# Substitutions in a minibinder against a *Helicobacter pylori* 3'-5' exonuclease

The target was a 3'-5' exonuclease from *Helicobacter pylori*.

Target sequence: MRKDRVMLCVFDIETIPNISLCKEHFQLEENDALKICEWSFEKQKEKSGSEFLPLYLHEIISIAAVIGDDYGQFVKVGNFGQKHENKEDFTSEKELLEDFFRYFNEKQPRLISFNGRGFDMPLLTLKALKYNLTLDAFYNQENKWENYRARYSEQFHLDLMDSLSHY

Starting binder: MKRIKRLYKELLRAIESNEKSKEQKIIALETAIEIVEYFFDNMTEEEKEKQAPQIEKKLEELEKELEEIRSQ

Co-folded model of the target and the binder:
């Protein structure tokens, strides 16, 4: 069972188009990464009316968080997977995910996001499959109504897009 | 199509696995269906005519499996 007080994790995921997958998906002959991105968004918009790519075409480039204690006070802000001193040490998508999943499984924070139930968590779940990574705490179902995946279990995941929506 | 076909095969393995969660299988099925539709949409009209029965059968199998796992 979840304790009454847990740490807070306000998080946001940033993505870009996966260049090699998008080039293949949209059958692009272009070799420049920036142009591949531009063409992918344009072709997606032509097909669906929106530049939003299918999830499998996204590449995660950052997972940022503001961490609060169990009283809601600021603890820290930062990026997962950050290797801090050598600019040549770029963080891979796998390294970002390993660091975030380790944190999440260990601390089991209350998640706070904007559209994280609709985008971030599905994407993280798909990436966990890609890299064969464990999200045990996310899949826990000891209580069917109080877990990270239950639609209105805001004590586990408060999605501000749902709370702030009008019309 | 080499990379997306590899992804598709990995998704099918996940769907068949006893080690993956319900949520992982749902996203794998949803993604696999999207990829099958993508393959079909990119076929020539001749290929579509020859392959439509197989594609329809595969989509029906995946959608049935998705519905079954969602109801659990």
């Amino acid at each position: 069972m979840r304790k009454d007080r847990v740490m807070l994790c306000v998080f946001d995921i940033e993505t870009i188009p996966n260049i090699s997958l998008c080039k293949e998906h949209f059958q692009l002959e272009e070799n420049d990464a920036l142009k591949i991105c531009e063409w992918s968004f344009e072709k997606q918009k032509e097909k669906s009316g929106s530049e939003f790519l299918p999830l499998y075409l996204h590449e995660i480039i950052s997972i940022a968080a503001v961490i609060g204690d169990d009283y809601g006070q600021f603890v820290k802000v930062g990026n997962f997977g950050q290797k801090h001193e050598n600019k040549e040490d770029f963080t891979s998508e796998k390294e970002l995910l390993e660091d975030f999943f380790r944190y999440f499984n260990e601390k089991q924070p209350r998640l706070i996001s904007f559209n994280g139930r609709g985008f971030d968590m599905p994407l993280l779940t798909l990436k966990a499959l890609k890299y064969n990574l464990t999200l045990d705490a996310f899949y826990n179902q000891e209580n069917k109504w109080e877990n990270y995946r239950a639609r209105y279990s805001e004590q586990f995941h408060l999605d501000l897009m749902d709370s702030l929506s009008h019309y | 199509m080499k990379r997306i076909k590899r992804l598709y095969k990995e998704l099918l393995r996940a769907i068949e696995s006893n080690e993956k969660s319900k949520e992982q299988k749902i996203i794998a099925l949803e993604t696999a269906i999207e990829i099958v539709e993508y393959f079909f949409d990119n076929m020539t009209e001749e290929e579509k005519e020859k392959q439509a029965p197989q594609i329809e059968k595969k989509l029906e199998e995946l959608e049935k499996e998705l519905e079954e796992i969602r109801s659990q």

All structures and binding outcomes here were predicted by computation, and none was measured.

## 1. L11E

The starting binder was the first reference, the best design so far. Its L11, in helix 1, grazed target L126 and L129. With L11E, computed binding went down sharply, and the mutant could not be placed reliably. A carboxylate probably fitted poorly beside these leucines, which could not compensate for its loss of water.

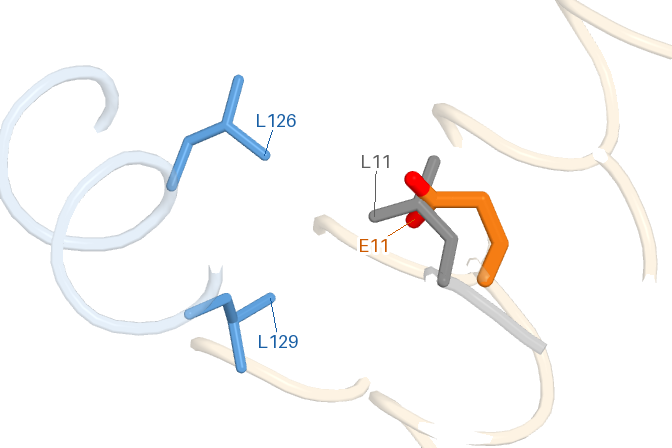
L11E overlaid on the reference pose near target L126 and L129, with the old side chain gray, the new one orange and target residues blue. These views use one predicted model apiece and draw its polar contacts as dashes; the text goes by what most predictions agree on, which may be fewer bonds.

## 2. Y38F

Binder Y38, in helix 2, lay against target H25 and hydrogen-bonded to the backbone of E24 and H25. Y38F made a poorer predicted binder, with an uncertain pose. Phenylalanine retained the ring but lacked the hydroxyl, suggesting that hydrogen bonding mattered here.

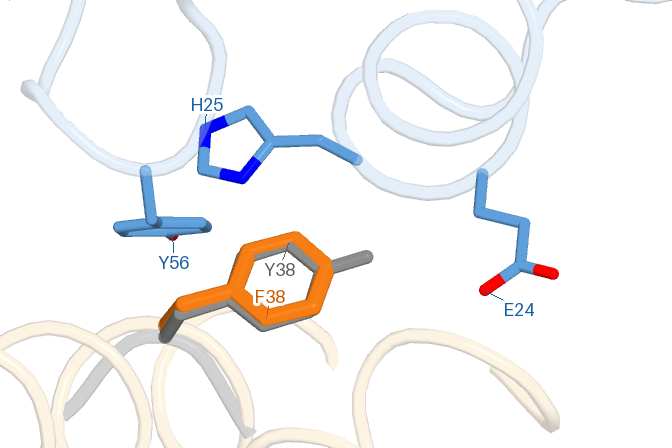
Y38F beside target E24, H25 and Y56.

## 3. R6E

R6E reversed the charge of a helix 1 residue that had no lasting contact with the target. Computed binding went up, and the mutant became the reference. E6 also stayed clear of the target, although binder A14 now met target L129. The contacts left the gain largely unexplained.

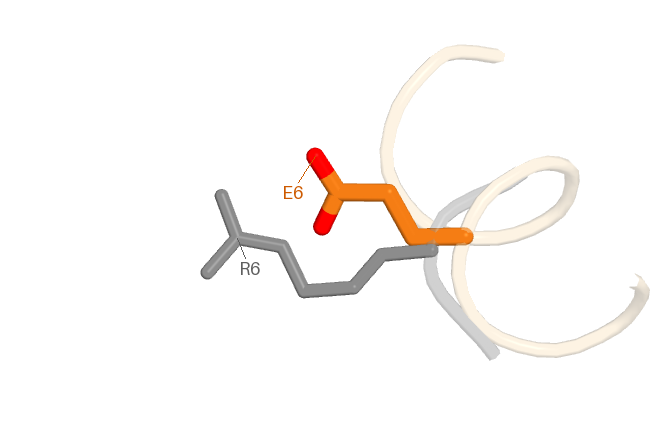
R6E, with no target residue near enough to draw.

## 4. L7P and Q24Y

Binder L7, in helix 1, rested on target Y56, while binder Q24, in helix 2, touched target T125, L129 and Y139. Together, L7P and Q24Y gave a much poorer predicted binder with no dependable pose. Proline may have distorted the helix, or tyrosine may have crowded the interface.

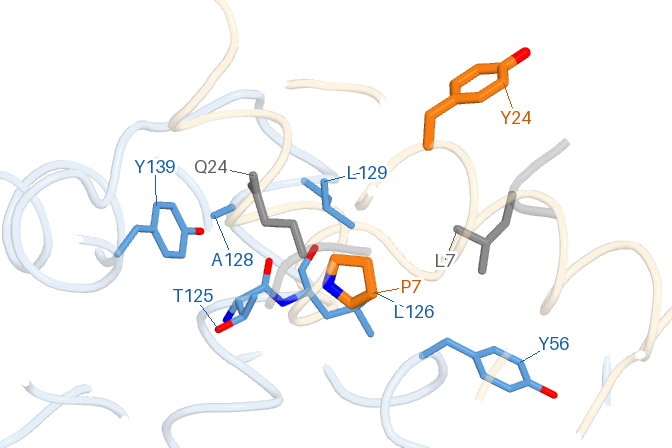
L7P and Q24Y overlaid on the reference pose, near target Y56, T125, L126, L129 and Y139.

## 5. I27M

Binder I27, in helix 2, sat against target T125 and L126. Computed binding went down steeply with I27M, and the binding mode became unclear. Both residues were hydrophobic, so the site probably depended on isoleucine's compact, branched shape.

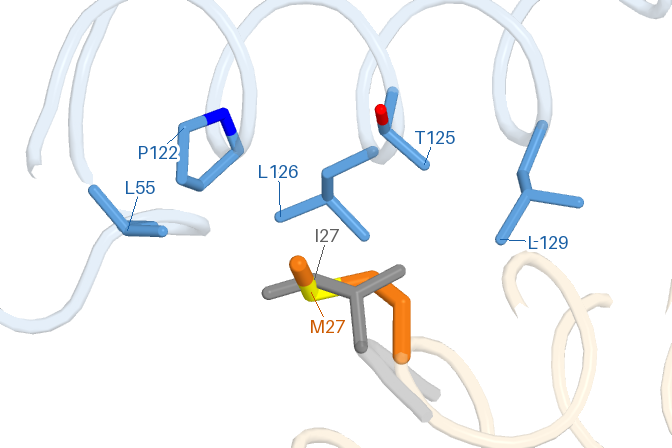
I27M among target L55, P122, T125, L126 and L129.

## 6. I4L

Near the start of helix 1, binder I4 touched target E24 and H25 and made a backbone hydrogen bond to E24. The I4L mutant was a far poorer predicted binder and had no reliable placement. Merely moving the side chain's branch point may have spoiled a close fit.

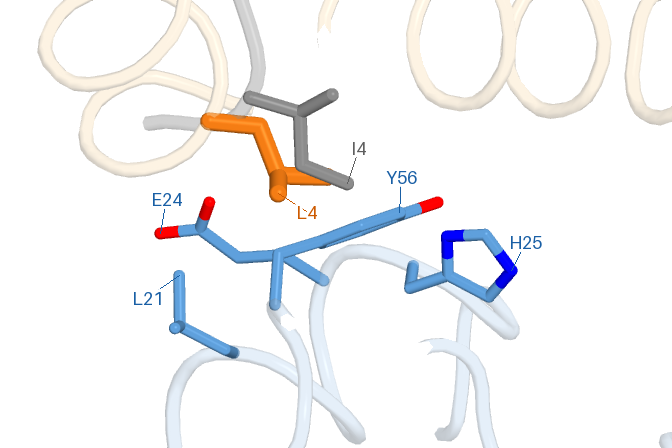
I4L near target L21, E24, H25 and Y56.

## 7. K2R and L7F

In helix 1, binder K2 made a backbone hydrogen bond to target E24, and L7 leaned on target Y56. Under K2R and L7F, computed binding went down. R2 kept the bond, and F7 reached target L126 and K130 as well as Y56. However, binder Y38 lost its hydrogen bond to the target H25 backbone, and binder N42 lost its bond to target Q27. These losses may have outweighed the added contact.

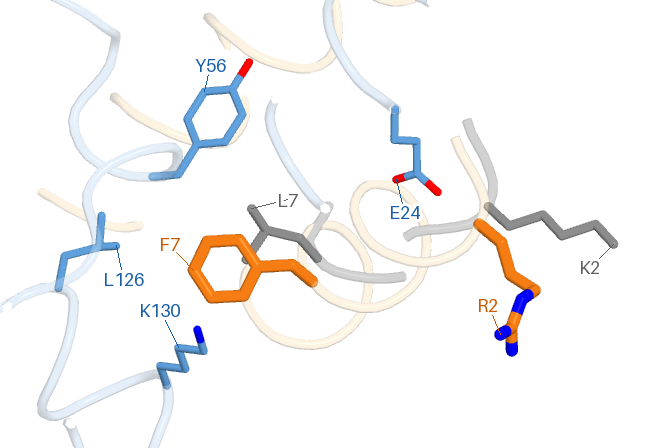
K2R and L7F with target E24, Y56, L126 and K130.

## 8. Y38H and D41E

Y38H replaced the tyrosine bonded to the backbone of target E24 and H25, while D41E lengthened a helix 2 residue salt-bridged to target K47. The result was a better predicted binder and the new reference.

H38 lay against target H25 and hydrogen-bonded to both its backbone and side chain, and E41 preserved the salt bridge. Binder M1 traded its backbone bond to target E24 for contact with E24, H25 and Q27, while binder N42 lost its bond to Q27. A polar ring plausibly suited position 38, but the two contributions could not be separated.

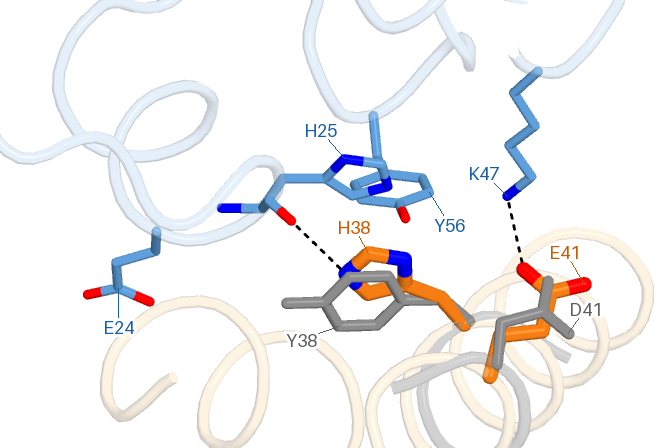
Y38H and D41E with target E24, H25, K47 and Y56.

## 9. L7F

L7F alone enlarged the binder leucine that rested on target Y56. Computed binding stayed about level, and the reference was kept. F7 again added target L126 and K130, and binder I4 reached Y56, but binder A14 left target L129. The ring seemed tolerated without benefit, so the decline in mutant 7 may have reflected K2R or the different background.

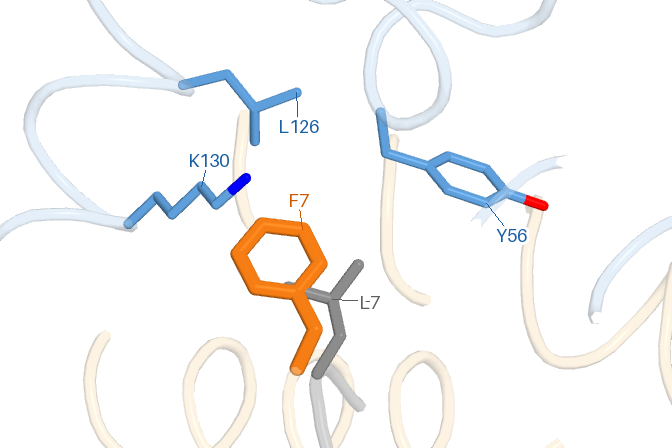
L7F against target Y56, L126 and K130.

## 10. E10A and N42I

Binder E10, in helix 1, had no persistent target contact, and N42, in helix 2, only brushed target Q27. With E10A and N42I, computed binding went up, making this mutant the reference.

I42 settled against target Q27, and A10 lightly touched target L129. Binder I4, L7 and L11 gained contact with target Y56, K130 and L129, respectively. Meanwhile, binder A14 and Q24 left L129, and M1 left Q27. More nonpolar surface at the rim may have improved the seating, though neither substitution was tested alone.

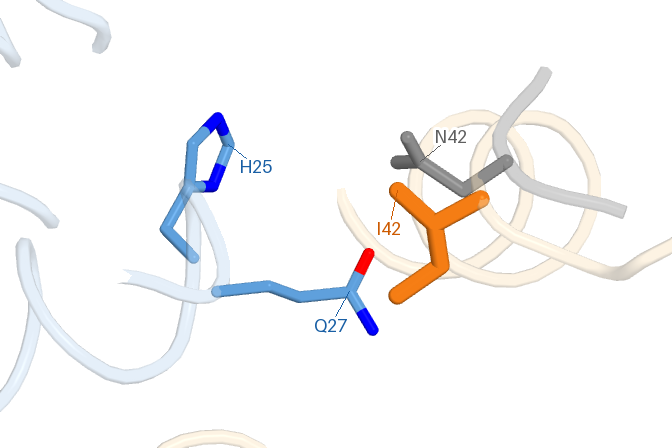
N42I near target H25 and Q27.

## 11. L7F and I27Y

Binder L7 now touched target Y56 and K130, and I27 nestled against target P122, T125 and L126. Combining L7F with I27Y produced a much poorer predicted binder. F7 kept its partners, but Y27 lost L126, and binder M1, R3 and I4 each gave up contact. Since L7F had been neutral in an earlier background, the bulky tyrosine was the likelier cause.

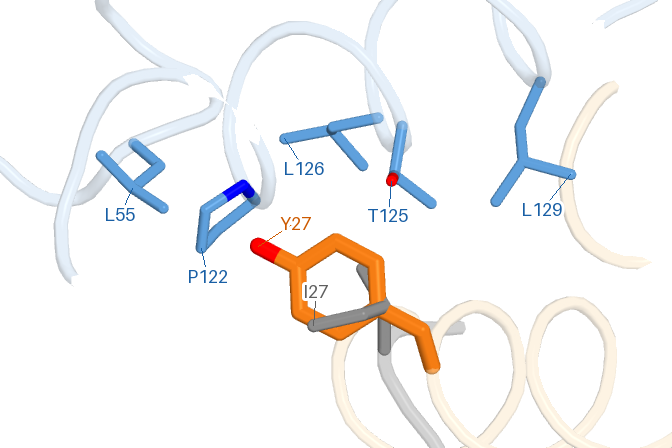
I27Y among target L55, P122, T125, L126 and L129.

## 12. M1K and Q24D

The binder's terminal M1 lay along target E24 and H25, and its Q24 met target Y139. Computed binding went down markedly after M1K and Q24D. K1 only skimmed E24, while D24 touched target T125 and Y139. Binder R3 lost side-chain contact with target S20 and E24, and binder S21 exchanged Y139 for a hydrogen bond to target R149. Either a loosened N-terminus or a partly buried aspartate could have been responsible.

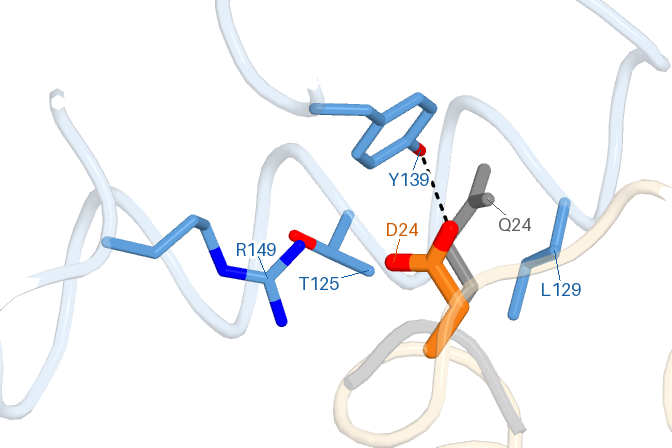
Q24D near target T125, L129, Y139 and R149.

## 13. R3E

Binder R3, in helix 1, touched target S20, L21 and E24, holding E24 through a salt bridge and a backbone hydrogen bond. R3E left computed binding essentially unchanged, and the reference stood.

E3 kept the backbone bond and hydrogen-bonded to S20, but placed like charges together at E24. Binder M1 and I4 lost contacts, whereas binder A14, H38 and F39 gained them with target L129, K47 and H25, respectively. Gains and losses apparently balanced.

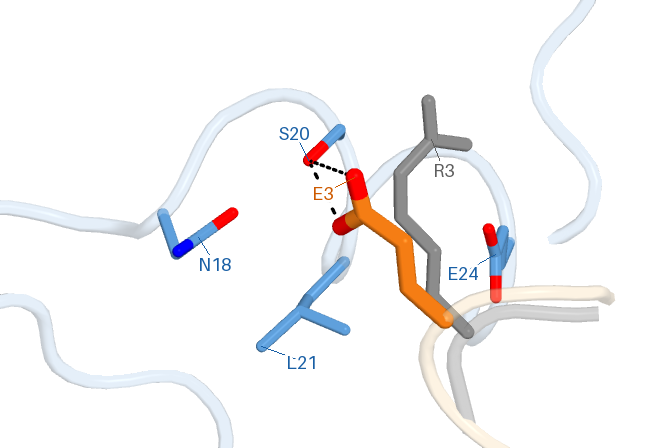
R3E with target N18, S20, L21 and E24.

## 14. K2E and Q24I

Binder K2 made only glancing contact with target E24, and binder Q24 lay against target Y139. The mutant carrying K2E and Q24I was a far poorer predicted binder, with an unresolved pose. Repulsion from target E24 or a poor fit of the branched isoleucine might have explained the drop.

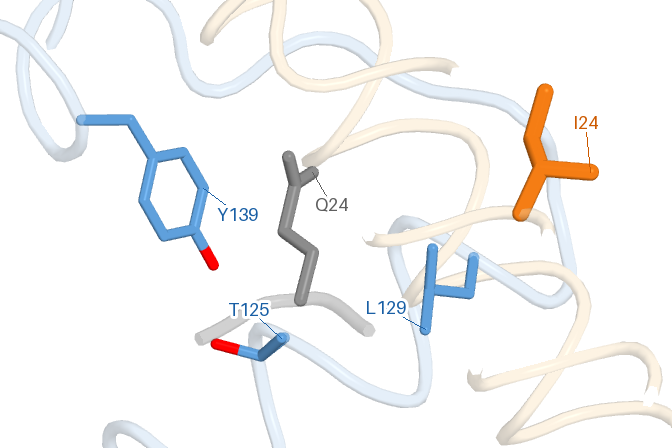
Q24I overlaid on the reference pose, near target T125, L129 and Y139.

## 15. T31S and E34D

In helix 2, binder T31 touched target Y56 and L126, and E34 touched target P54 and Y56. T31S and E34D shortened each by one carbon, and computed binding went down a long way. S31 only grazed L126, and D34 scarcely reached Y56. Binder I4 also left Y56, although A14 regained target L129. The smaller side chains probably left Y56 poorly covered.

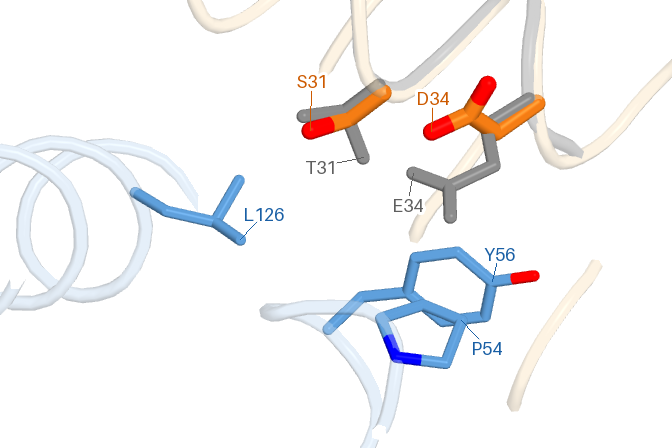
T31S and E34D with target P54, Y56 and L126.

## 16. T31I and H38F

T31I replaced the threonine against target Y56 and L126, and H38F replaced the histidine hydrogen-bonded to target H25. This gave a much poorer predicted binder whose position was uncertain. Loss of hydrogen bonding would have been consistent with Y38F, but crowding by I31 could also have contributed.

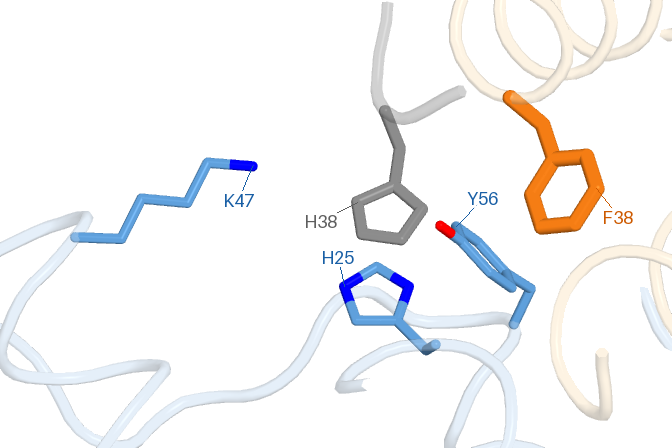
H38F overlaid on the reference pose, near target H25, K47 and Y56.

## The final design and what the target favored

Mutant 10 was the best overall, carrying R6E, E10A, Y38H, D41E and N42I. It was a far better predicted binder than the starting design, with a confidently modelled interface.

Final binder: MKRIKELYKALLRAIESNEKSKEQKIIALETAIEIVEHFFEIMTEEEKEKQAPQIEKKLEELEKELEEIRSQ

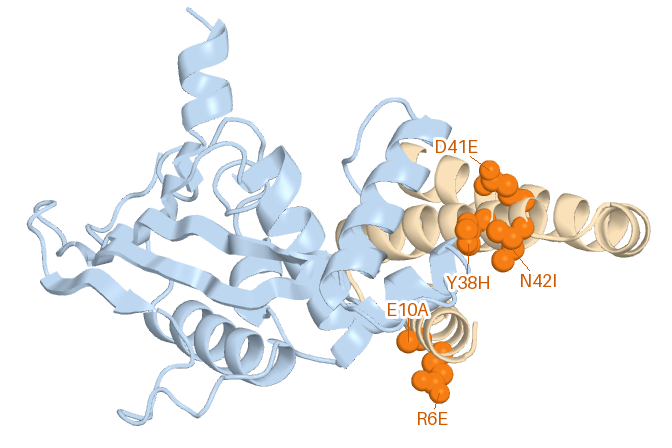
The final complex, with the target pale blue, the binder pale orange and the substituted side chains as orange spheres.

The predictions favored closely fitted side chains against target Y56 and the helix bearing P122, T125, L126 and L129. On the binder, that meant isoleucine at 4 and 27, leucine at 11, leucine or phenylalanine at 7, and retention of T31 and E34, with I35 also covering Y56.

Around target H25, they favored a hydrogen-bonding ring at binder position 38. The best design combined histidine there with E41 against target K47 and I42 against target Q27. At the other end, binder E23 salt-bridged to target R149, though it was never varied, and binder Q24 touched Y139. Away from the main contacts, glutamate was preferred to arginine at 6, while position 3 accepted either.

The predictions argued against an acid at binder position 11, phenylalanine at 38, and even conservative reshaping at 4 or 27. Proline at 7 and replacements of M1, K2, Q24, T31 or E34 also warranted caution, although these fared poorly only as members of pairs.